A nanobody against a glutathione synthetase N-terminal domain

The starting design is a 124-residue nanobody that lays its CDR3 loop along a strand of its target, a prokaryotic glutathione synthetase N-terminal domain-containing protein from Gammaproteobacteria. All structures and binding effects described here come from computation, and none is an experimental finding.

Target: MGVSLGVVMDPIADIHPAKDTTLAMLLSAQQRGWKLYYIRQNDLHVRDGVAWARMQALNVHDDLSDWFTLGESISTPLQAPMEWVL

Starting nanobody: QVQLVESGGGLVQAGGSLRLSCAASERGFRILIMGWFRQAPGKEREFVAAINWSGGSTDYADSVKGRFTISRDNNKNTISLQMNSLKPEDTAVYYCAALAANMLLRLGQSFNHWGQGTQVTVSS

In silico complex, binder last:
Amino acid sequence: MGVSLGVVMDPIADIHPAKDTTLAMLLSAQQRGWKLYYIRQNDLHVRDGVAWARMQALNVHDDLSDWFTLGESISTPLQAPMEWVL
Amino acid sequence: QVQLVESGGGLVQAGGSLRLSCAASERGFRILIMGWFRQAPGKEREFVAAINWSGGSTDYADSVKGRFTISRDNNKNTISLQMNSLKPEDTAVYYCAALAANMLLRLGQSFNHWGQGTQVTVSS
Repeated sequence: MGVSLGVVMDPIADIHPAKDTTLAMLLSAQQRGWKLYYIRQNDLHVRDGVAWARMQALNVHDDLSDWFTLGESISTPLQAPMEWVL
Repeated sequence: QVQLVESGGGLVQAGGSLRLSCAASERGFRILIMGWFRQAPGKEREFVAAINWSGGSTDYADSVKGRFTISRDNNKNTISLQMNSLKPEDTAVYYCAALAANMLLRLGQSFNHWGQGTQVTVSS
């Protein structure tokens, strides 16, 4: 039922939301009720034949001066059963 | 728009070596993880090896450890699999696979792009 999306991008603090469509796209995904997670490119790794990602919950705001909030860091296998995304 | 093209398969005698390559072409996608799987006739597809974005993390199936080496080139879009000390049980179609995203990655999925495969045959 619920959709969880990893957002794989450059350091989020370096994004200029007034010049970049990133905020608009993330707001749209969030308005659909999708859960967002921020992932840096180097937060992906392979362990025991399984892909893993370290990620942080991401919330975005329609406020160019304060447009994102990052939550707790978690590490999870990408091949895990769908239950962890619900 | 990620395409994966394997090359380097062929026929080799037991004890021999082959080097497989996989080139990814992409527009606006980052190829976060690449790897190899194989499937022999009548068997399920099995994991062989994988390598992450930086090349600093690799993993191998137990059946190939010490014989196979995965590497990734500097531009991140090409991987190789050096296969040494080949055995008849290594005979299979080898598939290149990738986890790629253009920024958004739906969680709960793993390798989401696959090549068409290249045949490796090891004769005794």

Numbering runs sequentially along each chain and follows no antibody scheme. The binder's Met103, Leu105 and Leu107 form backbone hydrogen bonds with the target's Val8, Gly6 and Ser4, respectively, much as neighboring strands do in a sheet. CDR1 and CDR2 cover a nearby patch that includes the target's Gln41, Leu44, His45 and Val46. Every swap is made in the nanobody, and each mutant is built on and compared with the working design, the best found up to that point.

The D59Y mutant is predicted to bind better and becomes the working design. In CDR2, Asp59 lies against the target's Val46 and hydrogen-bonds to the backbone of Gly49. Tyr59 gives up that bond but rests on both His45 and Val46. Elsewhere, the binder's Leu107 reaches target Met82, while its Arg30 loses a salt bridge to target Asp10. A neutral side chain may suit the greasy Val46 surface better than a carboxylate does.

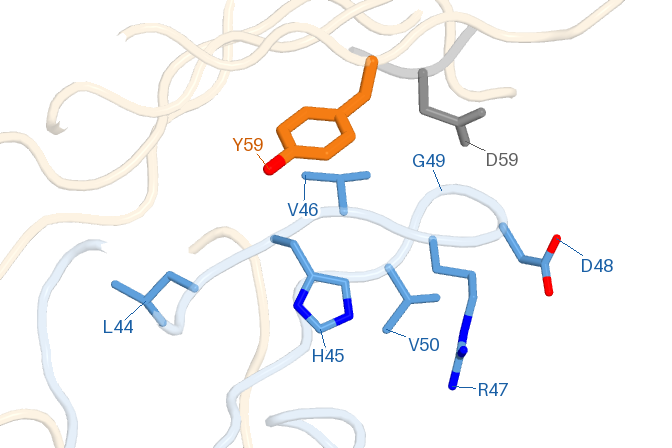
D59Y beside target His45, Val46 and Gly49, with the old side chain in gray, the new one in orange and target residues in blue. These views use one predicted model apiece and draw its polar contacts as dashes; only those that persist from model to model count as bonds in the text.

With the working design as the baseline, Q109E lowers predicted affinity. Gln109 in CDR3 makes a backbone hydrogen bond with the target's Leu78, whereas Glu109 only grazes that residue, and the binder's Leu107 loses touch with target Met82. The two side chains are nearly the same shape, so the new charge is the likely disturbance.

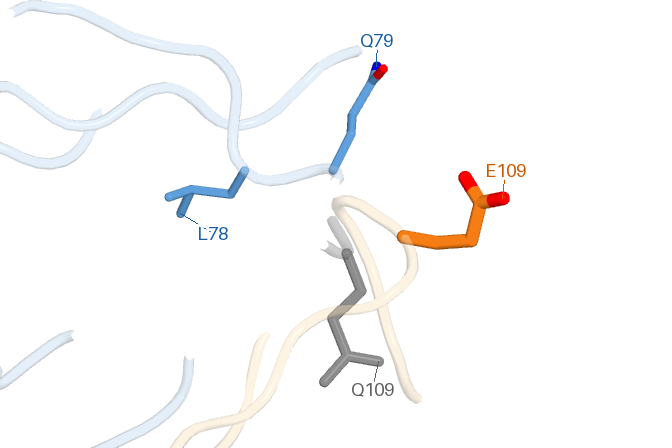
Q109E beside target Leu78 and Gln79.

The mutant carrying M103F and S110N is a better binder in the model, and both CDR3 swaps are carried forward. Phe103 keeps methionine's backbone bond to target Val8 and its packing on Val7, Thr22 and Met25, and adds Met9. An aromatic ring plausibly fills this mostly nonpolar space between strand and helix more completely. Asn110 retains serine's bond to the backbone of target Ala51, packs against Val50 and Ala51, and hydrogen-bonds to Gln79. Either swap, or both, could account for the gain.

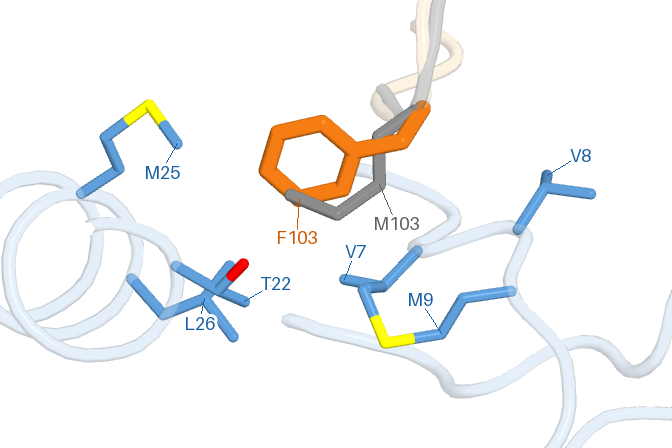
M103F among target Val7, Met9, Thr22 and Met25.

G55A is classed as neutral for predicted affinity and is not adopted. Gly55 in CDR2 has no lasting contact, and alanine just brushes the target's Asn42. The binder's Ser54 moves its hydrogen bond from Asn42 to Gln41, and its Asn52 gains one to the Gln41 backbone, apparently to little net effect.

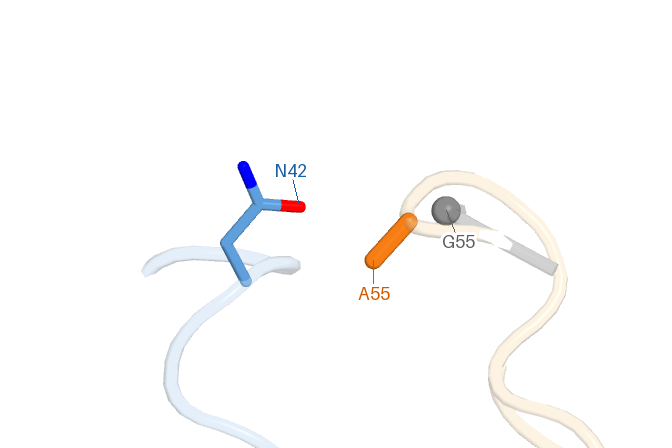
G55A near target Asn42.

When L99Y is modeled, the complex is strongly destabilized. Leu99 in CDR3 packs against the target's Leu78, and so does the tyrosine, so the contacts do not explain the loss. The larger, stiffer ring may fit poorly here.

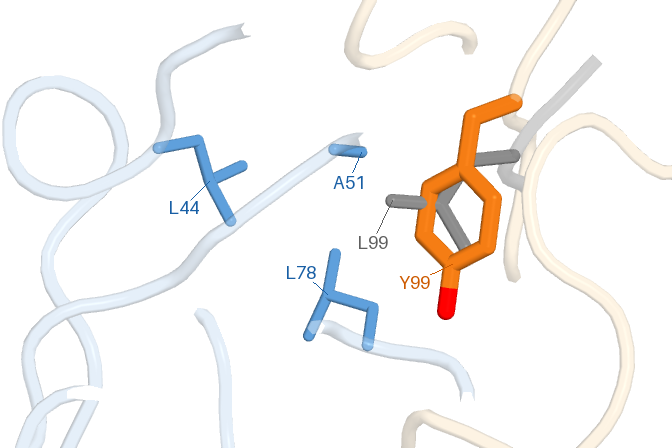
L99Y with target Leu44, Ala51 and Leu78.

The mutant combining L32Y and F111Y is predicted to bind far worse and is dropped. In CDR1, Tyr32 covers the target's Val8 and Leu44 just as leucine does. In CDR3, Phe111 rests on target Val50, but Tyr111 leaves it and only skims Val46. The added hydroxyl may be unwelcome among these valines, although this pair alone cannot assign the blame.

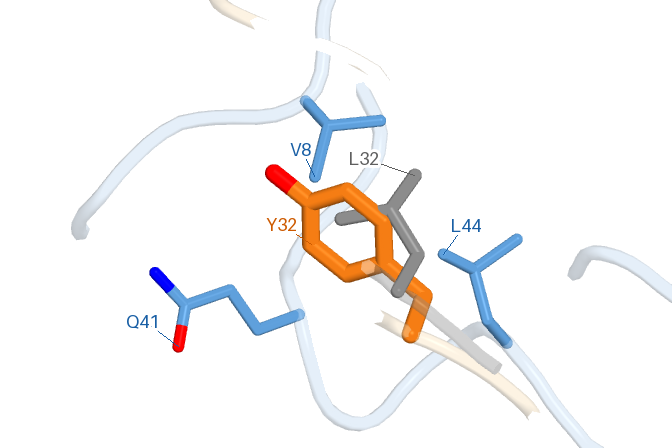
L32Y with target Val8, Gln41 and Leu44.

Against the working design, Y59N leaves predicted affinity about level, and tyrosine stays. Asn59 keeps contact with the target's Val46 but not His45, while the binder's Ala50 regains its own contact with Val46. Since a small amide does about as well as a ring, the earlier gain at this position probably owes more to removing aspartate's charge than to adding aromatic surface.

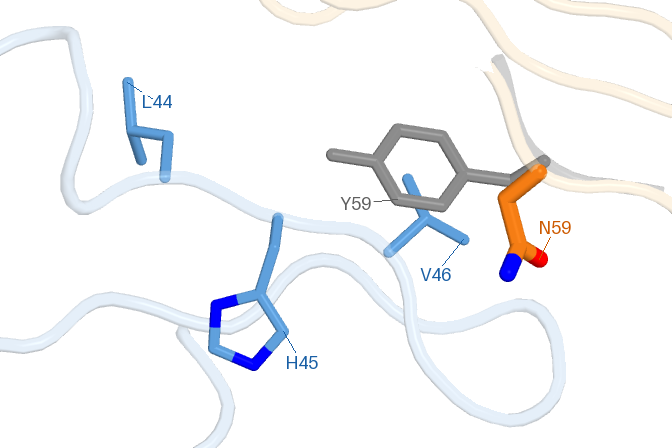
Y59N beside target Leu44, His45 and Val46.

With R30K and F111T, the nanobody is a much worse binder in the model. Arg30 in CDR1 hydrogen-bonds to the backbone of target Val8, whereas lysine bonds to Gln41. Thr111 makes no stable contact in place of phenylalanine's with target Val50, and the neighboring Asn110 loses its hold on Val50 and Ala51. A large hydrophobic residue at 111 may brace this end of the loop, but the lysine could also contribute.

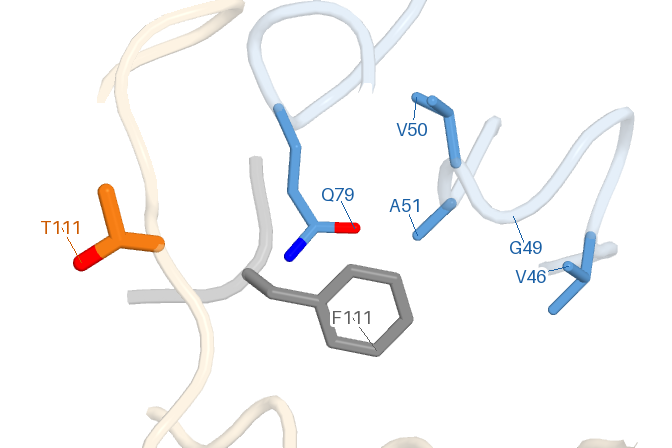
F111T near target Val46, Val50, Ala51 and Gln79.

The pairing of L107N and G108D is classed as sharply reducing predicted affinity. Besides its backbone bond to Ser4, Leu107 nestles among the target's Ser4, Leu5, Gly6, Tyr37, Met55 and Met82, and Gly108 bonds to the backbone of target Leu78. In the mutant the pose shifts: Asn107 makes a backbone bond with target Ala80, which Asp108 scarcely reaches, and Phe103 loses its bond to target Val8. Polar residues here seem unable to hold the loop along the strand.

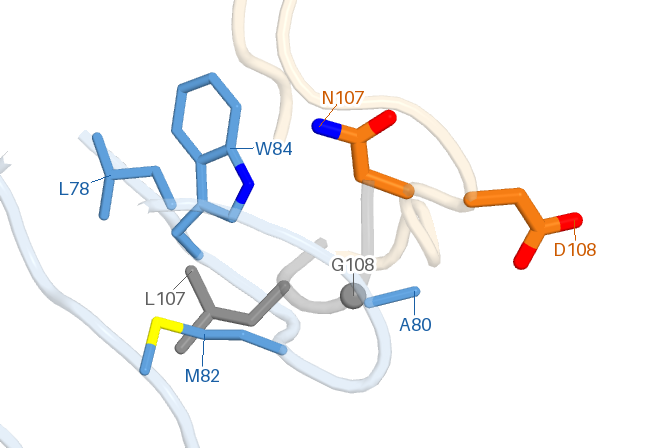
L107N and G108D near target Leu78, Ala80, Met82 and Trp84, with the old binder laid onto the new pose.

When L32Y and G55A are modeled together, the complex is essentially as stable as before, and neither swap is kept. Tyr32 again takes over leucine's packing on target Val8 and Leu44, and Ala55 again brushes Asn42. Because G55A is neutral alone, tyrosine appears to be tolerated at 32. That points to F111Y as the likelier cause of the earlier double mutant's loss.

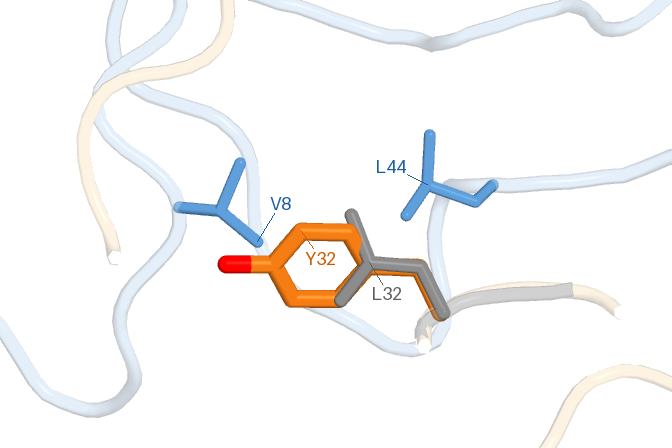
L32Y against target Val8 and Leu44.

The mutant with I33G and F111P is expected to bind far worse and is discarded. Ile33 in CDR1 normally sits on the target's Val46, and Phe111 on Val50. The mutant yields no reliable binding pose, so its contacts cannot be read. Glycine removes a hydrophobic side chain and proline constrains the backbone, and either might undo the fit.

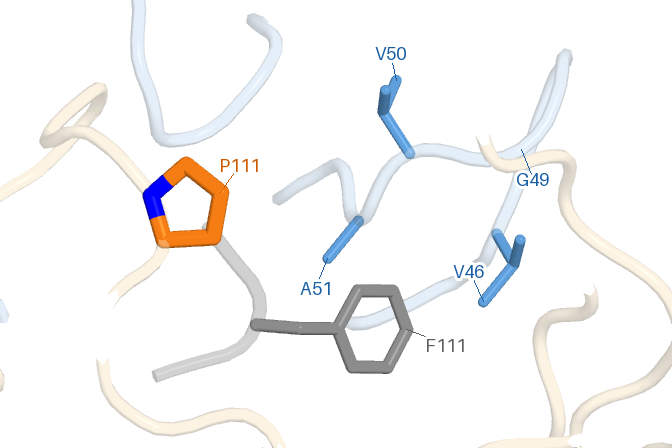
F111P near target Val46 and Val50, with the mutant laid onto the earlier design's pose.

Relative to the working design, I33T with Y59F greatly lowers predicted affinity. Both original residues lie on the target's Val46, with Tyr59 also on His45, and the mutant finds no convincing placement. Position 59 accepts a change as large as asparagine, which casts suspicion on the smaller, more polar Thr33, though neither swap is tested alone.

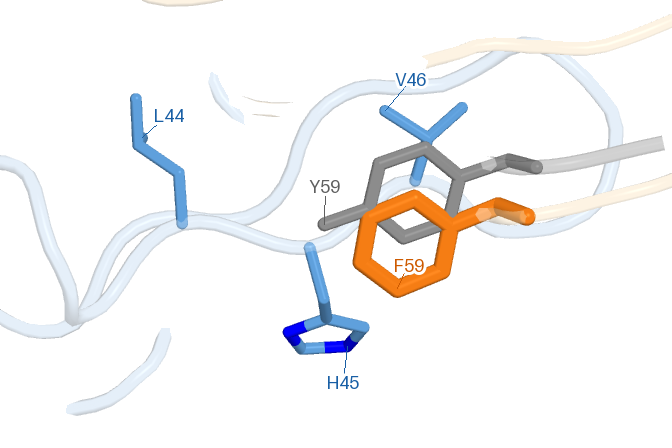
Y59F beside target Leu44, His45 and Val46.

The L99F mutant is a far weaker binder by prediction. Phenylalanine preserves leucine's contact with target Leu78, but the binder's Leu107 slips off target Leu5 and its Asn110 loses the bond to Gln79. With tyrosine faring similarly, the trouble at 99 is probably the bulk or shape of the ring, and not the hydroxyl.

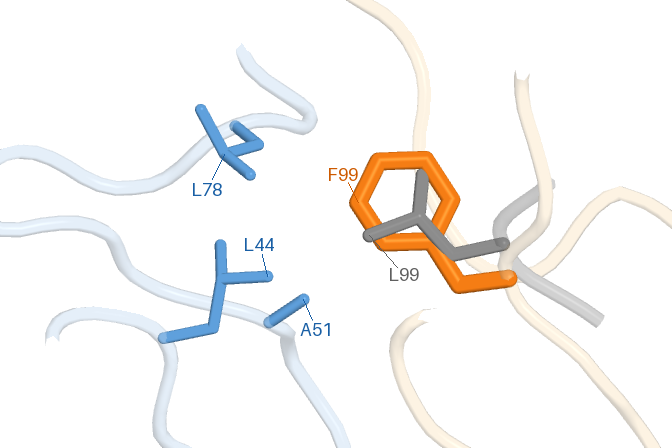
L99F with target Leu44, Ala51 and Leu78.

R106K with F111L is classed as strongly reducing predicted affinity. Arg106 in CDR3 leans on the target's Val3 and Phe111 on Val50, and no trustworthy pose emerges once they are replaced. Both swaps are conservative, one preserving charge and the other hydrophobicity. Every mutant that alters Phe111 fares badly, which suggests a need for that ring, although each carries a second swap.

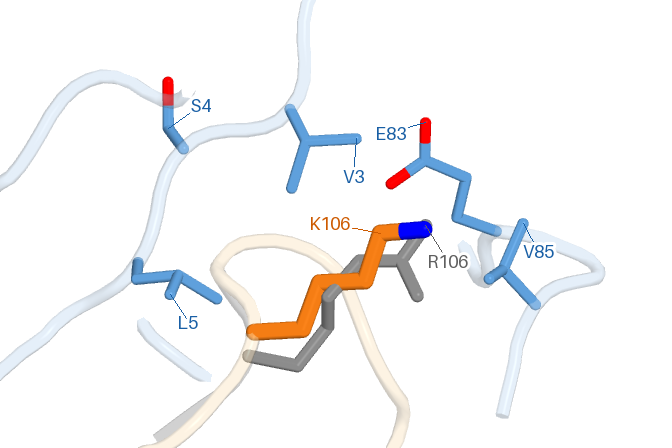
R106K near target Val3, Ser4, Leu5 and Glu83.

When R106Y and L107Y are modeled, the complex is greatly destabilized. Tyr106 lies on the target's Leu5 instead of Val3. Tyr107 still meets Ser4, Tyr37 and Met55 and reaches Thr76 and Leu78, but it loses Leu5, Gly6, Met82 and the backbone bond to Ser4. The binder's Gly108 also loses its bond to target Leu78. The ring at 107 may be too large to sit as leucine does, though the effect of Tyr106 cannot be separated.

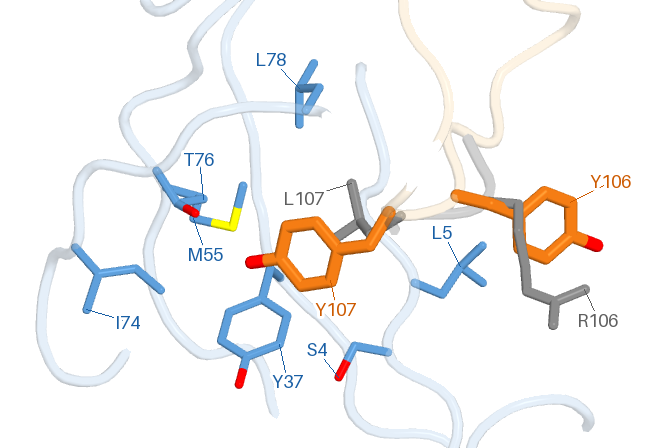
R106Y and L107Y among target Ser4, Leu5, Tyr37, Met55, Thr76 and Leu78.

The L107A mutant is predicted to bind much worse and is set aside. Alanine loses leucine's whole hydrophobic seat, along with the backbone bond to target Ser4, and only grazes Ala80 and Pro81. This single swap isolates position 107 and suggests that the packed side chain is what keeps its backbone paired with the target strand.

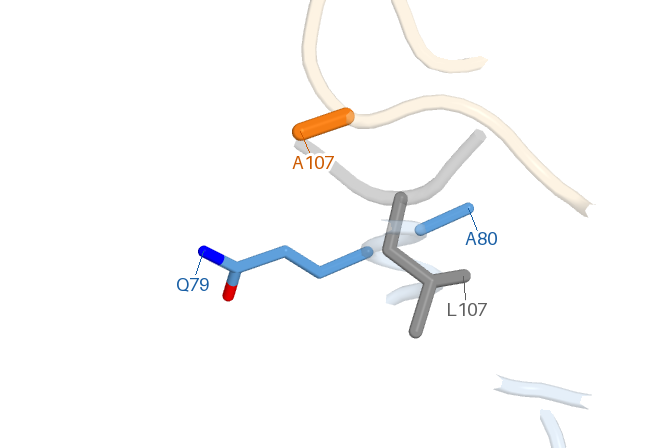
L107A near target Gln79 and Ala80, with the old binder laid onto the new pose.

Measured against the working design in the model, L105R lowers affinity steeply. Leu105 in CDR3 forms a backbone hydrogen bond with the target's Gly6. Arginine instead lies on target Trp84 as the pose moves, and the binder's Phe103 and Leu104 let go of Val8 and Val7, respectively. A long, charged side chain seems incompatible with this strand pairing.

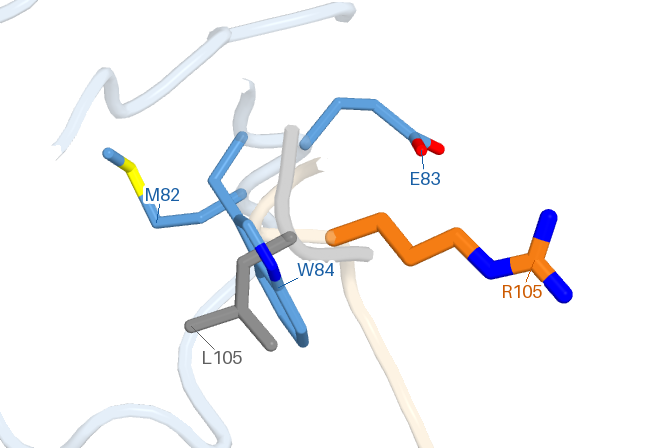
L105R near target Met82, Glu83 and Trp84, with the old binder laid onto the new pose.

The L105I mutant is a worse binder by prediction, though less severely so than the arginine mutant. Isoleucine keeps the backbone bond to target Gly6 and even adds packing on Val8, so the contacts offer no explanation. Branching close to the backbone may make for a less comfortable fit.

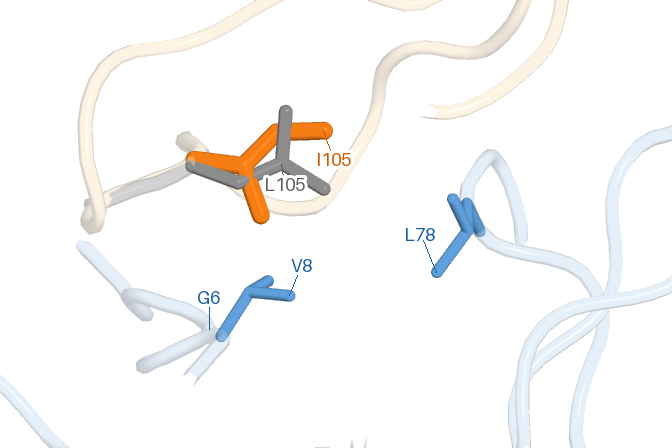
L105I with target Gly6, Val8 and Leu78.

The best design overall carries D59Y, M103F and S110N. It is predicted to bind far better than the starting nanobody, with moderate confidence in the modeled interface.

Final nanobody: QVQLVESGGGLVQAGGSLRLSCAASERGFRILIMGWFRQAPGKEREFVAAINWSGGSTYYADSVKGRFTISRDNNKNTISLQMNSLKPEDTAVYYCAALAANFLLRLGQNFNHWGQGTQVTVSS

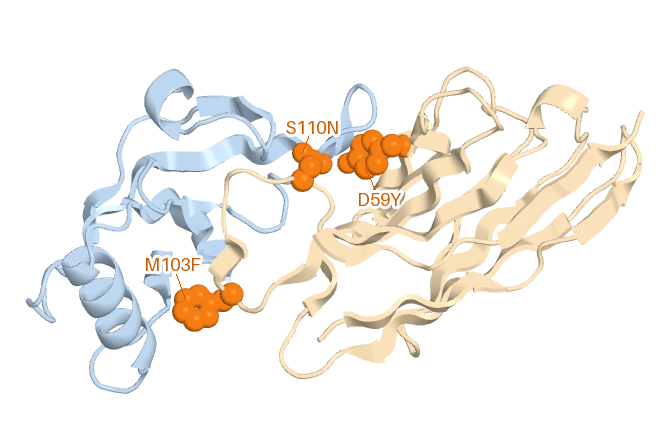
The whole final complex, with the target in pale blue, the binder in pale orange and side chains that differ from the start as orange spheres.

Against this target, the predictions favor a CDR3 whose backbone pairs with the target's Ser4, Gly6 and Val8 and is held there by well-fitted hydrophobic side chains. Leucine is preferred at binder position 107, among target Leu5, Tyr37, Met55 and Met82, as well as at 105 and, against target Leu78, at 99. Phe103, facing target Met9 and Met25, and Asn110, beside Ala51 and Gln79, are favored as a pair. Around the target's Val46 and Val50, the predictions favor a neutral residue at binder position 59, either tyrosine or asparagine, and support keeping Ile33 and Phe111, though the evidence for those two comes only from double swaps. Position 32 tolerates tyrosine and position 55 alanine. The changes to avoid are aromatic rings at 99, arginine or isoleucine at 105, glutamate at 109, and shrinking Leu107 or, probably, making it polar or aromatic.